On the regulatory protein AsnC, from the TACK group of archaea, this nanobody covers a helical surface and a neighboring strand. All structures and changes in binding described here come from computation, not measurement.

Target sequence: MATAYVLVNCELGSEEAVISELKSIEGVVEVRGTFGAYDILAKVESSQVEALRETITWKIRKIPKIRSTLTLMGIQGQE

Starting nanobody: QVQLVESGGGLVQAGGSLRLSCAASGITLYDYNVGWYRQAPGKERELVAGILSGSSRPYYADSVKGRFTISRDNAKNTVYLQMNSLKPEDTAVYYCAAEDDSRSYLKYWGQGTQVTVSS

Predicted complex (target, then binder):
Amino acid sequence: MATAYVLVNCELGSEEAVISELKSIEGVVEVRGTFGAYDILAKVESSQVEALRETITWKIRKIPKIRSTLTLMGIQGQE
Amino acid sequence: QVQLVESGGGLVQAGGSLRLSCAASGITLYDYNVGWYRQAPGKERELVAGILSGSSRPYYADSVKGRFTISRDNAKNTVYLQMNSLKPEDTAVYYCAAEDDSRSYLKYWGQGTQVTVSS
């Protein structure tokens, strides 16, 4: 099981809509609003790393009102 | 400086084919996630096909599966979109974009090339 954490900044006032869209994407297993440099944290899982990267790049990043994202790939065994 | 230059667009009859090219300078396309996007007048820009950095596995939108093929020539630092069985609804400006796998804001766009499919 491959895991990634996607930090999301979105347009002011769009957080609830972006969270809702994130939750609808297969492989997105947790979504939380956050304080600090980013507005939202999404945890993404897949059985294959390439599928994980496809979900992030081709599905998450296209959500309207996202200004930017940062992807942090999980390291298996460091937990 | 980074530059993406699309070429290969034009006017073609329905059922015809075109091959689009996206040639890059200032970056190595193999290290980026590269996508082809299109935008018809009055519509949102949509992802058509993509290929991830370091990968050979393409992604296609449902509307183009089986008709379009994305490919990458690393020696020429160029990504192609082979468009077959073209339909009038494929009419749009086609853009290539290269984006960092980790940081979405490190993203470069070409200026676009017009594809017009007549019936």

The target's helical surface carries acidic Glu50 and Glu54, basic Arg53, Arg61 and Lys62, and uncharged Thr57 and Trp58. Its strand runs through Ser68, Thr69, Leu70, Thr71 and Met73. Numbering is sequential along each chain rather than by an antibody scheme. Each mutant is made from, and compared with, the working design, meaning the best so far.

## Mutant 1

Claim: L52E, in CDR2, gives a better binder than the working design. Agree or disagree?

Result: Disagree; it is predicted to bind far worse. The binder's Leu52 packs against target Arg53, Glu54, Thr57 and Trp58. Glutamate forms a salt bridge with Arg53 but keeps only the Trp58 packing, and nearby binder residues lose bonds to Glu50, Glu54 and Thr57. A charge seems a poor substitute for leucine's nonpolar fit.

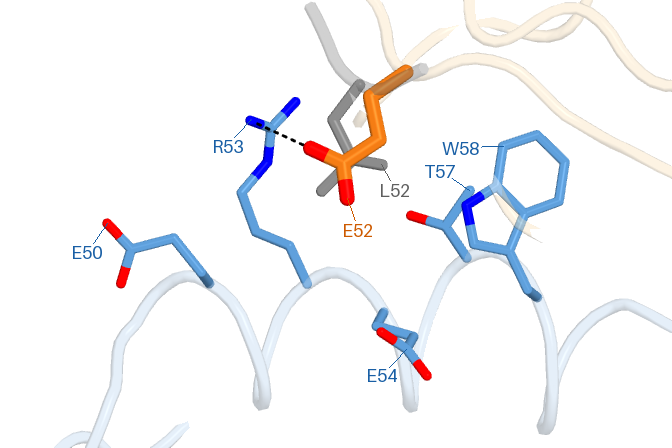
L52E among target Glu50, Arg53, Glu54, Thr57 and Trp58, with the old side chain gray, the new one orange and target residues blue. The close-ups each come from a single predicted structure, whose polar contacts are dashed; the description keeps to bonds found in a majority of the models.

## Mutant 2

Would a mutant with S55D in CDR2, plus D100L and S102R in CDR3, outcompete the working design?

Result: Plausibly not; they are predicted to be evenly matched. The binder's Asp55 loses serine's hydrogen bond to target Glu50, while Leu100 keeps the backbone bond to Arg61. Arg102 trades two hydrogen bonds for packing on target Thr71 and Met73. Gains and losses may cancel.

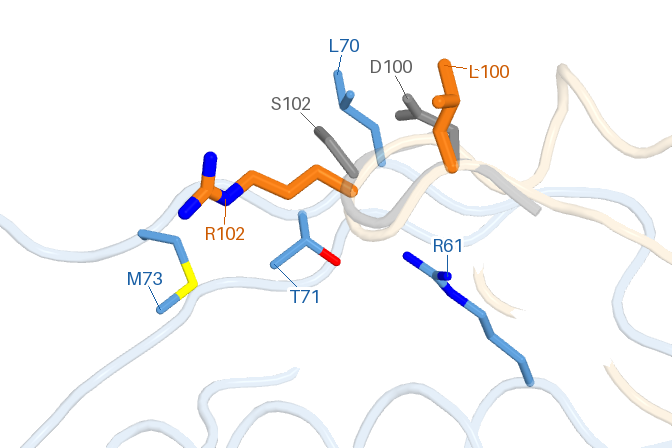
S102R and D100L with target Arg61, Leu70, Thr71 and Met73.

## Mutant 3

Are S55G, S104T and Y105F together likely to strengthen binding?

Result: No, they are predicted to weaken it. The binder's Gly55 cannot make serine's bond to target Glu50. In CDR3, Thr104 loses the packing and hydrogen bonds that held Ser104 against target Thr69, and Phe105 leaves Ser68, only grazing Thr69 and Leu70. A looser hold on the strand may be responsible.

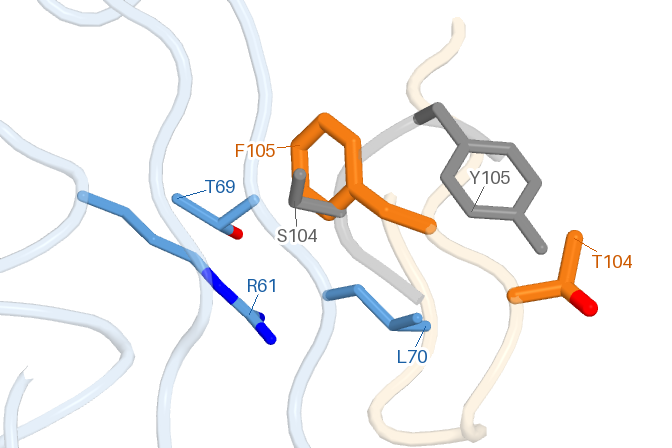
S104T and Y105F near target Arg61, Thr69 and Leu70, with the old binder laid onto the new pose.

## Mutant 4

Rate R57Y, in CDR2: helps, hurts, or neutral?

Result: It hurts predicted binding. The binder's Arg57 lies against target Glu50 and forms a salt bridge with Glu54. Tyrosine only brushes Glu54, so this acidic patch appears to prefer a positive partner.

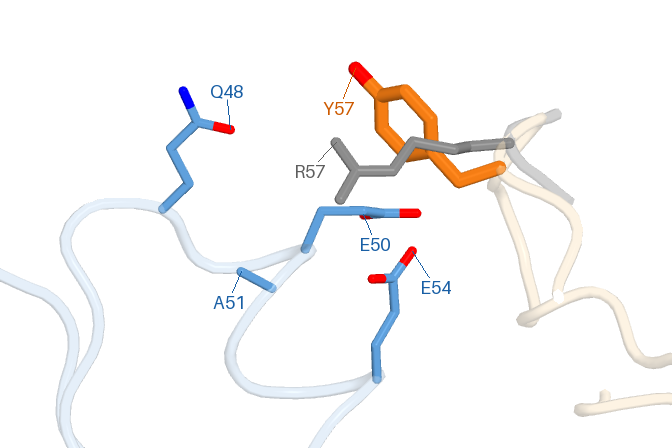
R57Y beside target Glu50, Ala51 and Glu54.

## Mutant 5

Would S102Y, in CDR3, change how the nanobody binds?

Result: Yes, it is predicted to bind more strongly. The binder's Tyr102 gives up two of serine's hydrogen bonds, keeps the backbone pairing with target Thr71, and packs on Thr71 and Met73. Covering these side chains with a ring probably outweighs the lost bonds. S102Y joins the working design.

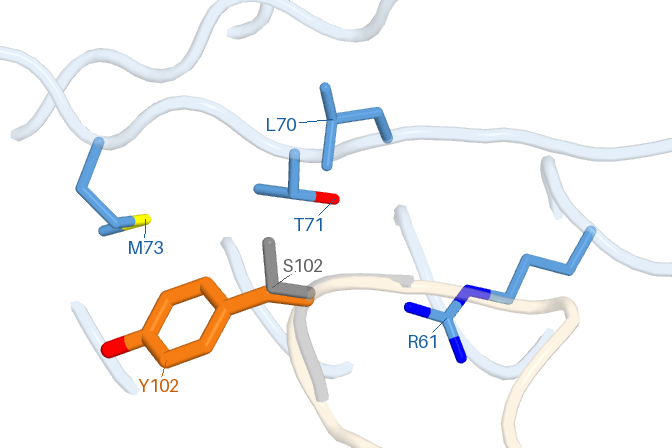
S102Y with target Arg61, Leu70, Thr71 and Met73.

## Mutant 6

Claim: I51M, L52E and R57N, all in CDR2, make a better binder. Agree or disagree?

Result: Disagree; predicted binding is far worse. The binder's Met51, like isoleucine, hardly reaches target Trp58. Glu52 now keeps leucine's packing partners and adds polar bonds, but Asn57 loses the salt bridge to target Glu54. That loss may contribute, as may the cost of stripping water from a glutamate in a snug site.

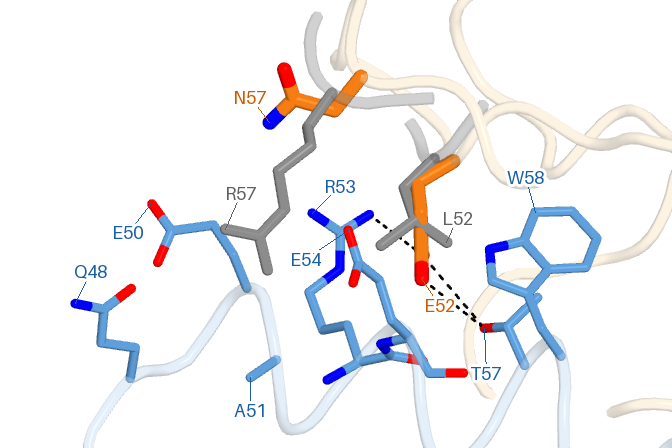
L52E and R57N among target Glu50, Arg53, Glu54, Thr57 and Trp58.

## Mutant 7

Would a mutant with L52F, D101L and Y102S outcompete the working design?

Result: No, it is predicted to lose badly. The mutations enlarge the binder's Leu52, remove the charge that pairs Asp101 with target Arg53, and take away the Tyr102 ring. The mutant cannot be placed reliably on the target, so its new contacts are unknown.

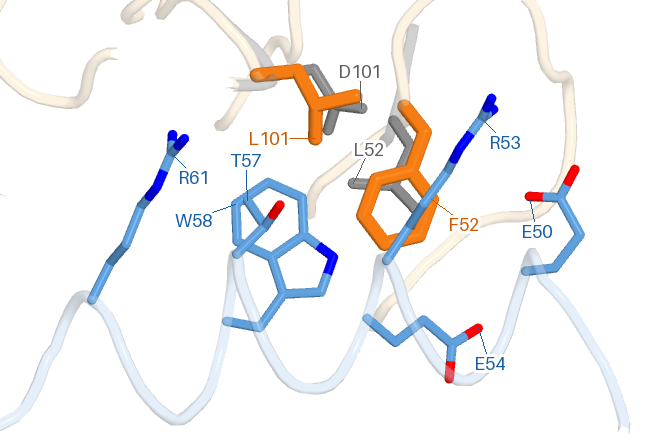
L52F and D101L with target Arg53, Glu54, Thr57, Trp58 and Arg61.

## Mutant 8

Are R57K, Y59R and D100E together likely to strengthen binding?

Result: No, they are expected to weaken it greatly. The binder's Lys57 stays positive but loses the salt bridge to target Glu54. Arg59 still packs on target Trp58, and Glu100 keeps the backbone bond to Arg61. Elsewhere, the binder's Asn33 loses its bond to Arg53. The blame cannot be pinned on one mutation.

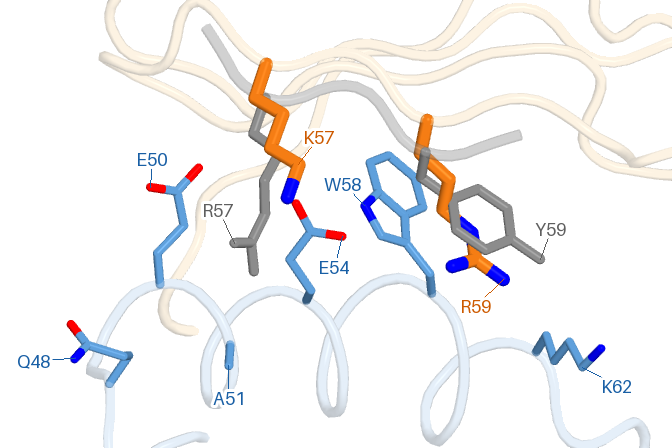
R57K and Y59R near target Glu50, Glu54, Trp58 and Lys62.

## Mutant 9

Rate R103N, in CDR3: helps, hurts, or neutral?

Result: It hurts, by prediction. Both side chains pack on target Leu70, though the binder's adjacent Ser104 stops packing on Thr69. The loop may sit less snugly, but the contacts explain little.

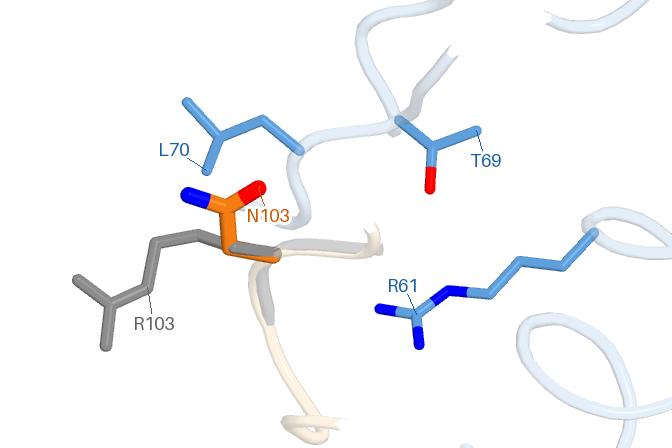
R103N with target Arg61, Thr69 and Leu70.

## Mutant 10

Would R57G change how the nanobody binds?

Result: Yes, it is predicted to bind more weakly. Glycine loses both arginine's packing on target Glu50 and its salt bridge with Glu54. Since tyrosine also costs predicted binding here, arginine's charge and reach probably matter more than bulk.

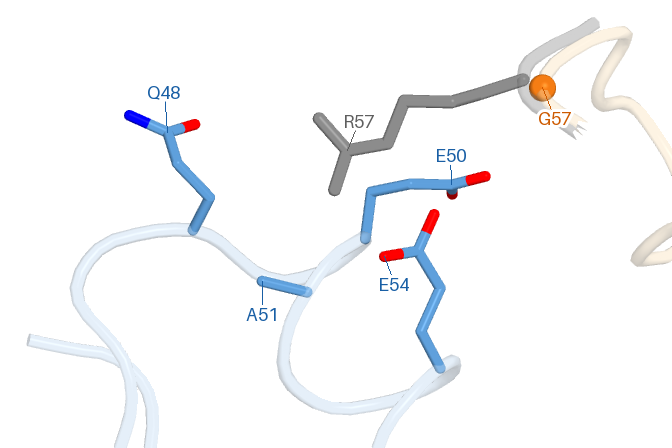
R57G beside target Glu50, Ala51 and Glu54.

## Mutant 11

Claim: S53A in CDR2, with D101E and Y105E in CDR3, makes a better binder. Agree or disagree?

Result: Agree, it is predicted to bind better. The binder's Ala53 loses a side-chain bond to target Arg53 but keeps the backbone one. Glu101 preserves aspartate's contacts, including the Arg53 salt bridge, and Glu105, like tyrosine, only skims the strand. The contacts do not explain the gain. All three mutations are carried forward.

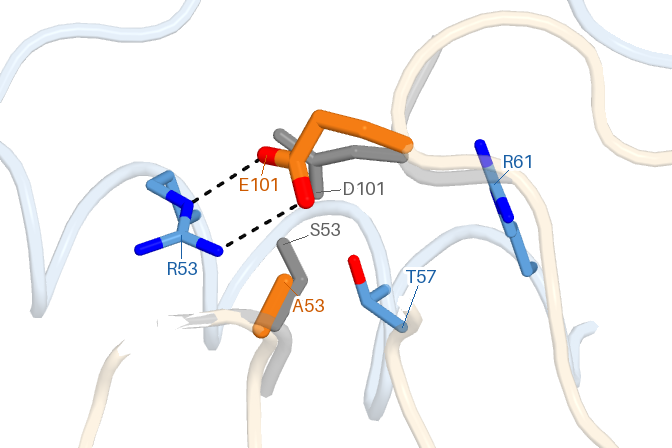
D101E and S53A with target Arg53, Thr57 and Arg61.

## Mutant 12

Would a mutant with L52W, Y59V and D100E outcompete the working design?

Result: No, it is predicted to lose by a wide margin. Each new residue keeps its predecessor's partners, but the binder's Asn33 loses its bonds to target Arg53 and Thr57, and Ala53 loses its bond to Arg53. Bulky Trp52 may push these neighbors away, though its effect is not isolated.

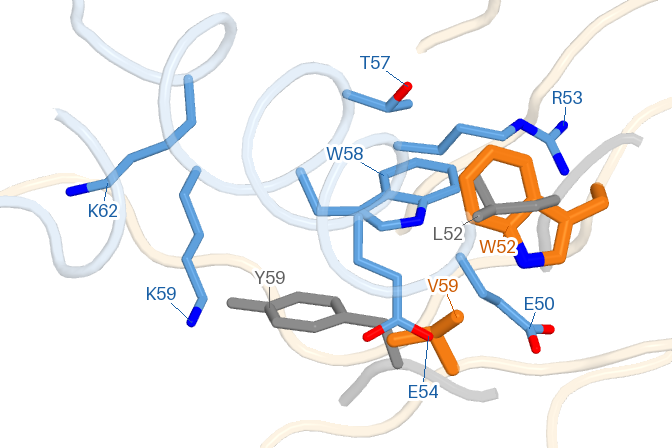
L52W and Y59V among target Arg53, Glu54, Thr57 and Trp58.

## Mutant 13

Is D100W, in CDR3, likely to strengthen binding?

Result: No, it is predicted to weaken it sharply. Both residues bond to target Arg61 through their backbone, and no contact is lost. The contacts leave this unexplained; tryptophan may disturb the loop's shape.

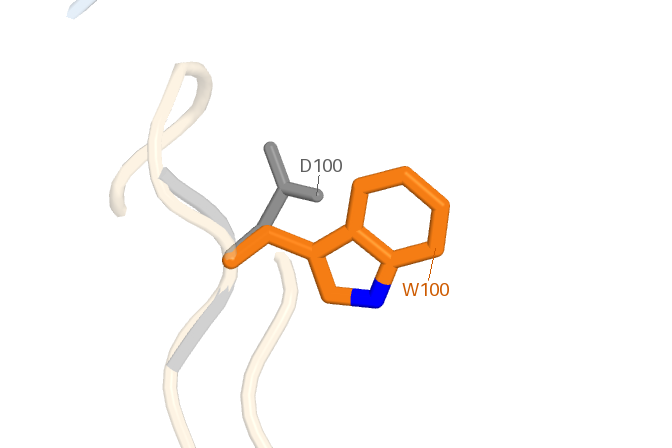
D100W, with no target residue close enough to be drawn.

## Mutant 14

Rate S55Y, E101R and Y102F together: helps, hurts, or neutral?

Result: The combination hurts predicted binding greatly. The binder's Arg101 replaces the salt bridge to target Arg53 with like charges side by side, a plausible cause. Tyr55 also swaps a hydrogen bond with target Glu50 for packing, and Phe102 stops packing on Thr71.

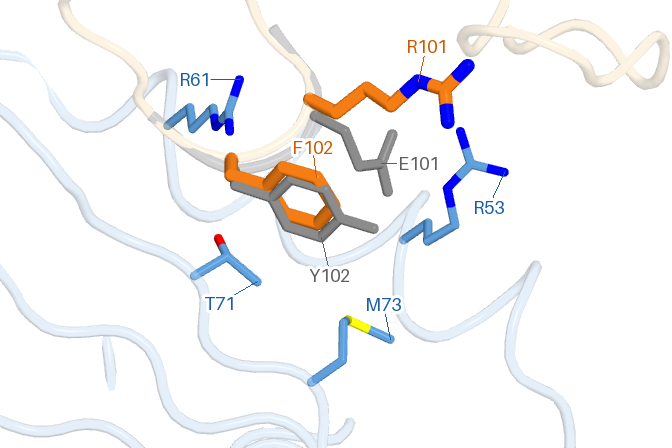
Y102F and E101R with target Arg53, Arg61, Thr71 and Met73.

## Mutant 15

Would R57K, E99Y and S104L together change how the nanobody binds?

Result: Yes, it is predicted to bind far more weakly. This time the binder's Lys57 keeps the salt bridge to target Glu54, and Tyr99 packs on Thr57, which Glu99 scarcely reaches in the working design. Leu104 packs on the strand but loses serine's hydrogen bonds to Thr69, suggesting that packing cannot replace them.

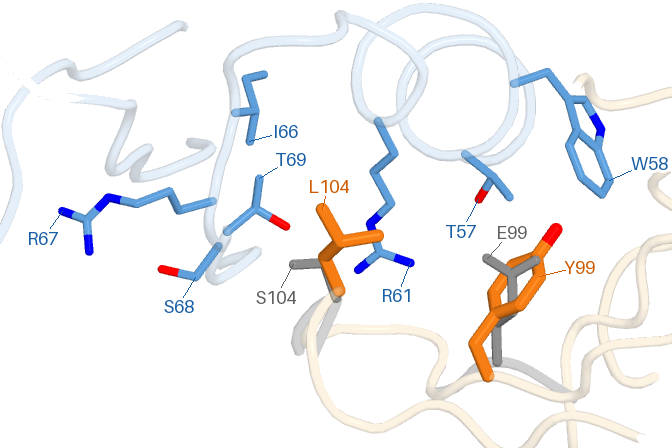
S104L and E99Y near target Thr57, Arg61, Ser68 and Thr69.

## Mutant 16

Claim: N33H in CDR1, Y59M in CDR2 and Y102W in CDR3 make a better binder. Agree or disagree?

Result: Agree, it is predicted to bind better. The binder's His33 keeps the bond to target Thr57 but lets go of Arg53 and Trp58, while Met59 still packs on Trp58. Trp102 covers Thr71 and reaches Met73, which Tyr102 no longer does in the working design. The binder's Tyr37 and Glu99 also gain bonds to target Lys62. No mutation earns the credit alone, and all three are kept.

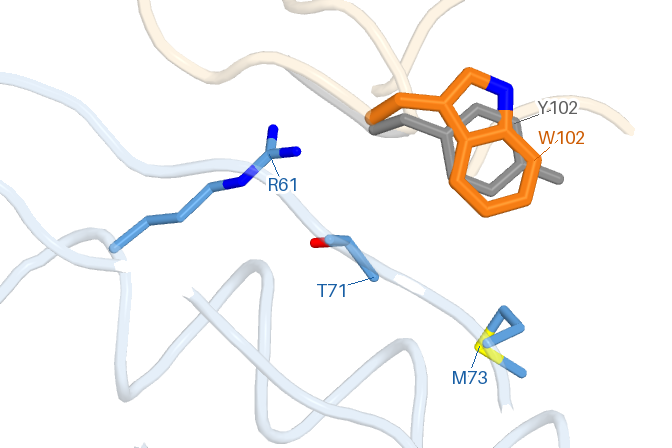
Y102W with target Arg61, Thr71 and Met73.

## What this target wants

The best design carries N33H, S53A, Y59M, D101E, Y102W and Y105E. It is predicted to bind far better than the starting nanobody, with a confidently modelled interface.

Final nanobody: QVQLVESGGGLVQAGGSLRLSCAASGITLYDYHVGWYRQAPGKERELVAGILAGSSRPMYADSVKGRFTISRDNAKNTVYLQMNSLKPEDTAVYYCAAEDEWRSELKYWGQGTQVTVSS

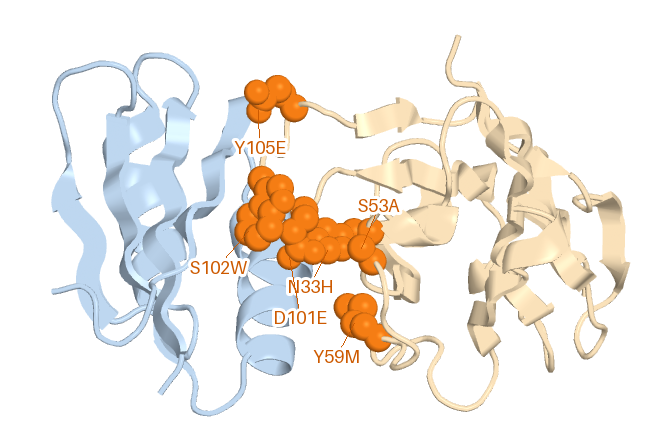
The final complex, with the target pale blue, the binder pale orange and side chains that differ from the start shown as orange spheres.

On the helical surface, the predictions favor nonpolar Leu52 against target Thr57 and Trp58, flanked by matched charges: Arg57 facing target Glu54, and an acid at binder position 101 facing Arg53. Supporting contacts come from the binder's His33 on Thr57, Ser55 on Glu50, Met59 on Trp58, and Glu99 on Arg61 and Lys62.

Along the strand, they favor tyrosine or tryptophan at binder position 102 over target Thr71 and Met73, Arg103 against Leu70, and small, polar Ser104 hydrogen-bonded to Thr69.

They disfavor glutamate at binder position 52, uncharged replacements for Arg57, tryptophan at 100 and asparagine at 103. Aromatics at 52, a positive charge at 101 and larger residues at 104 also look unfavorable, though these appear only alongside other mutations.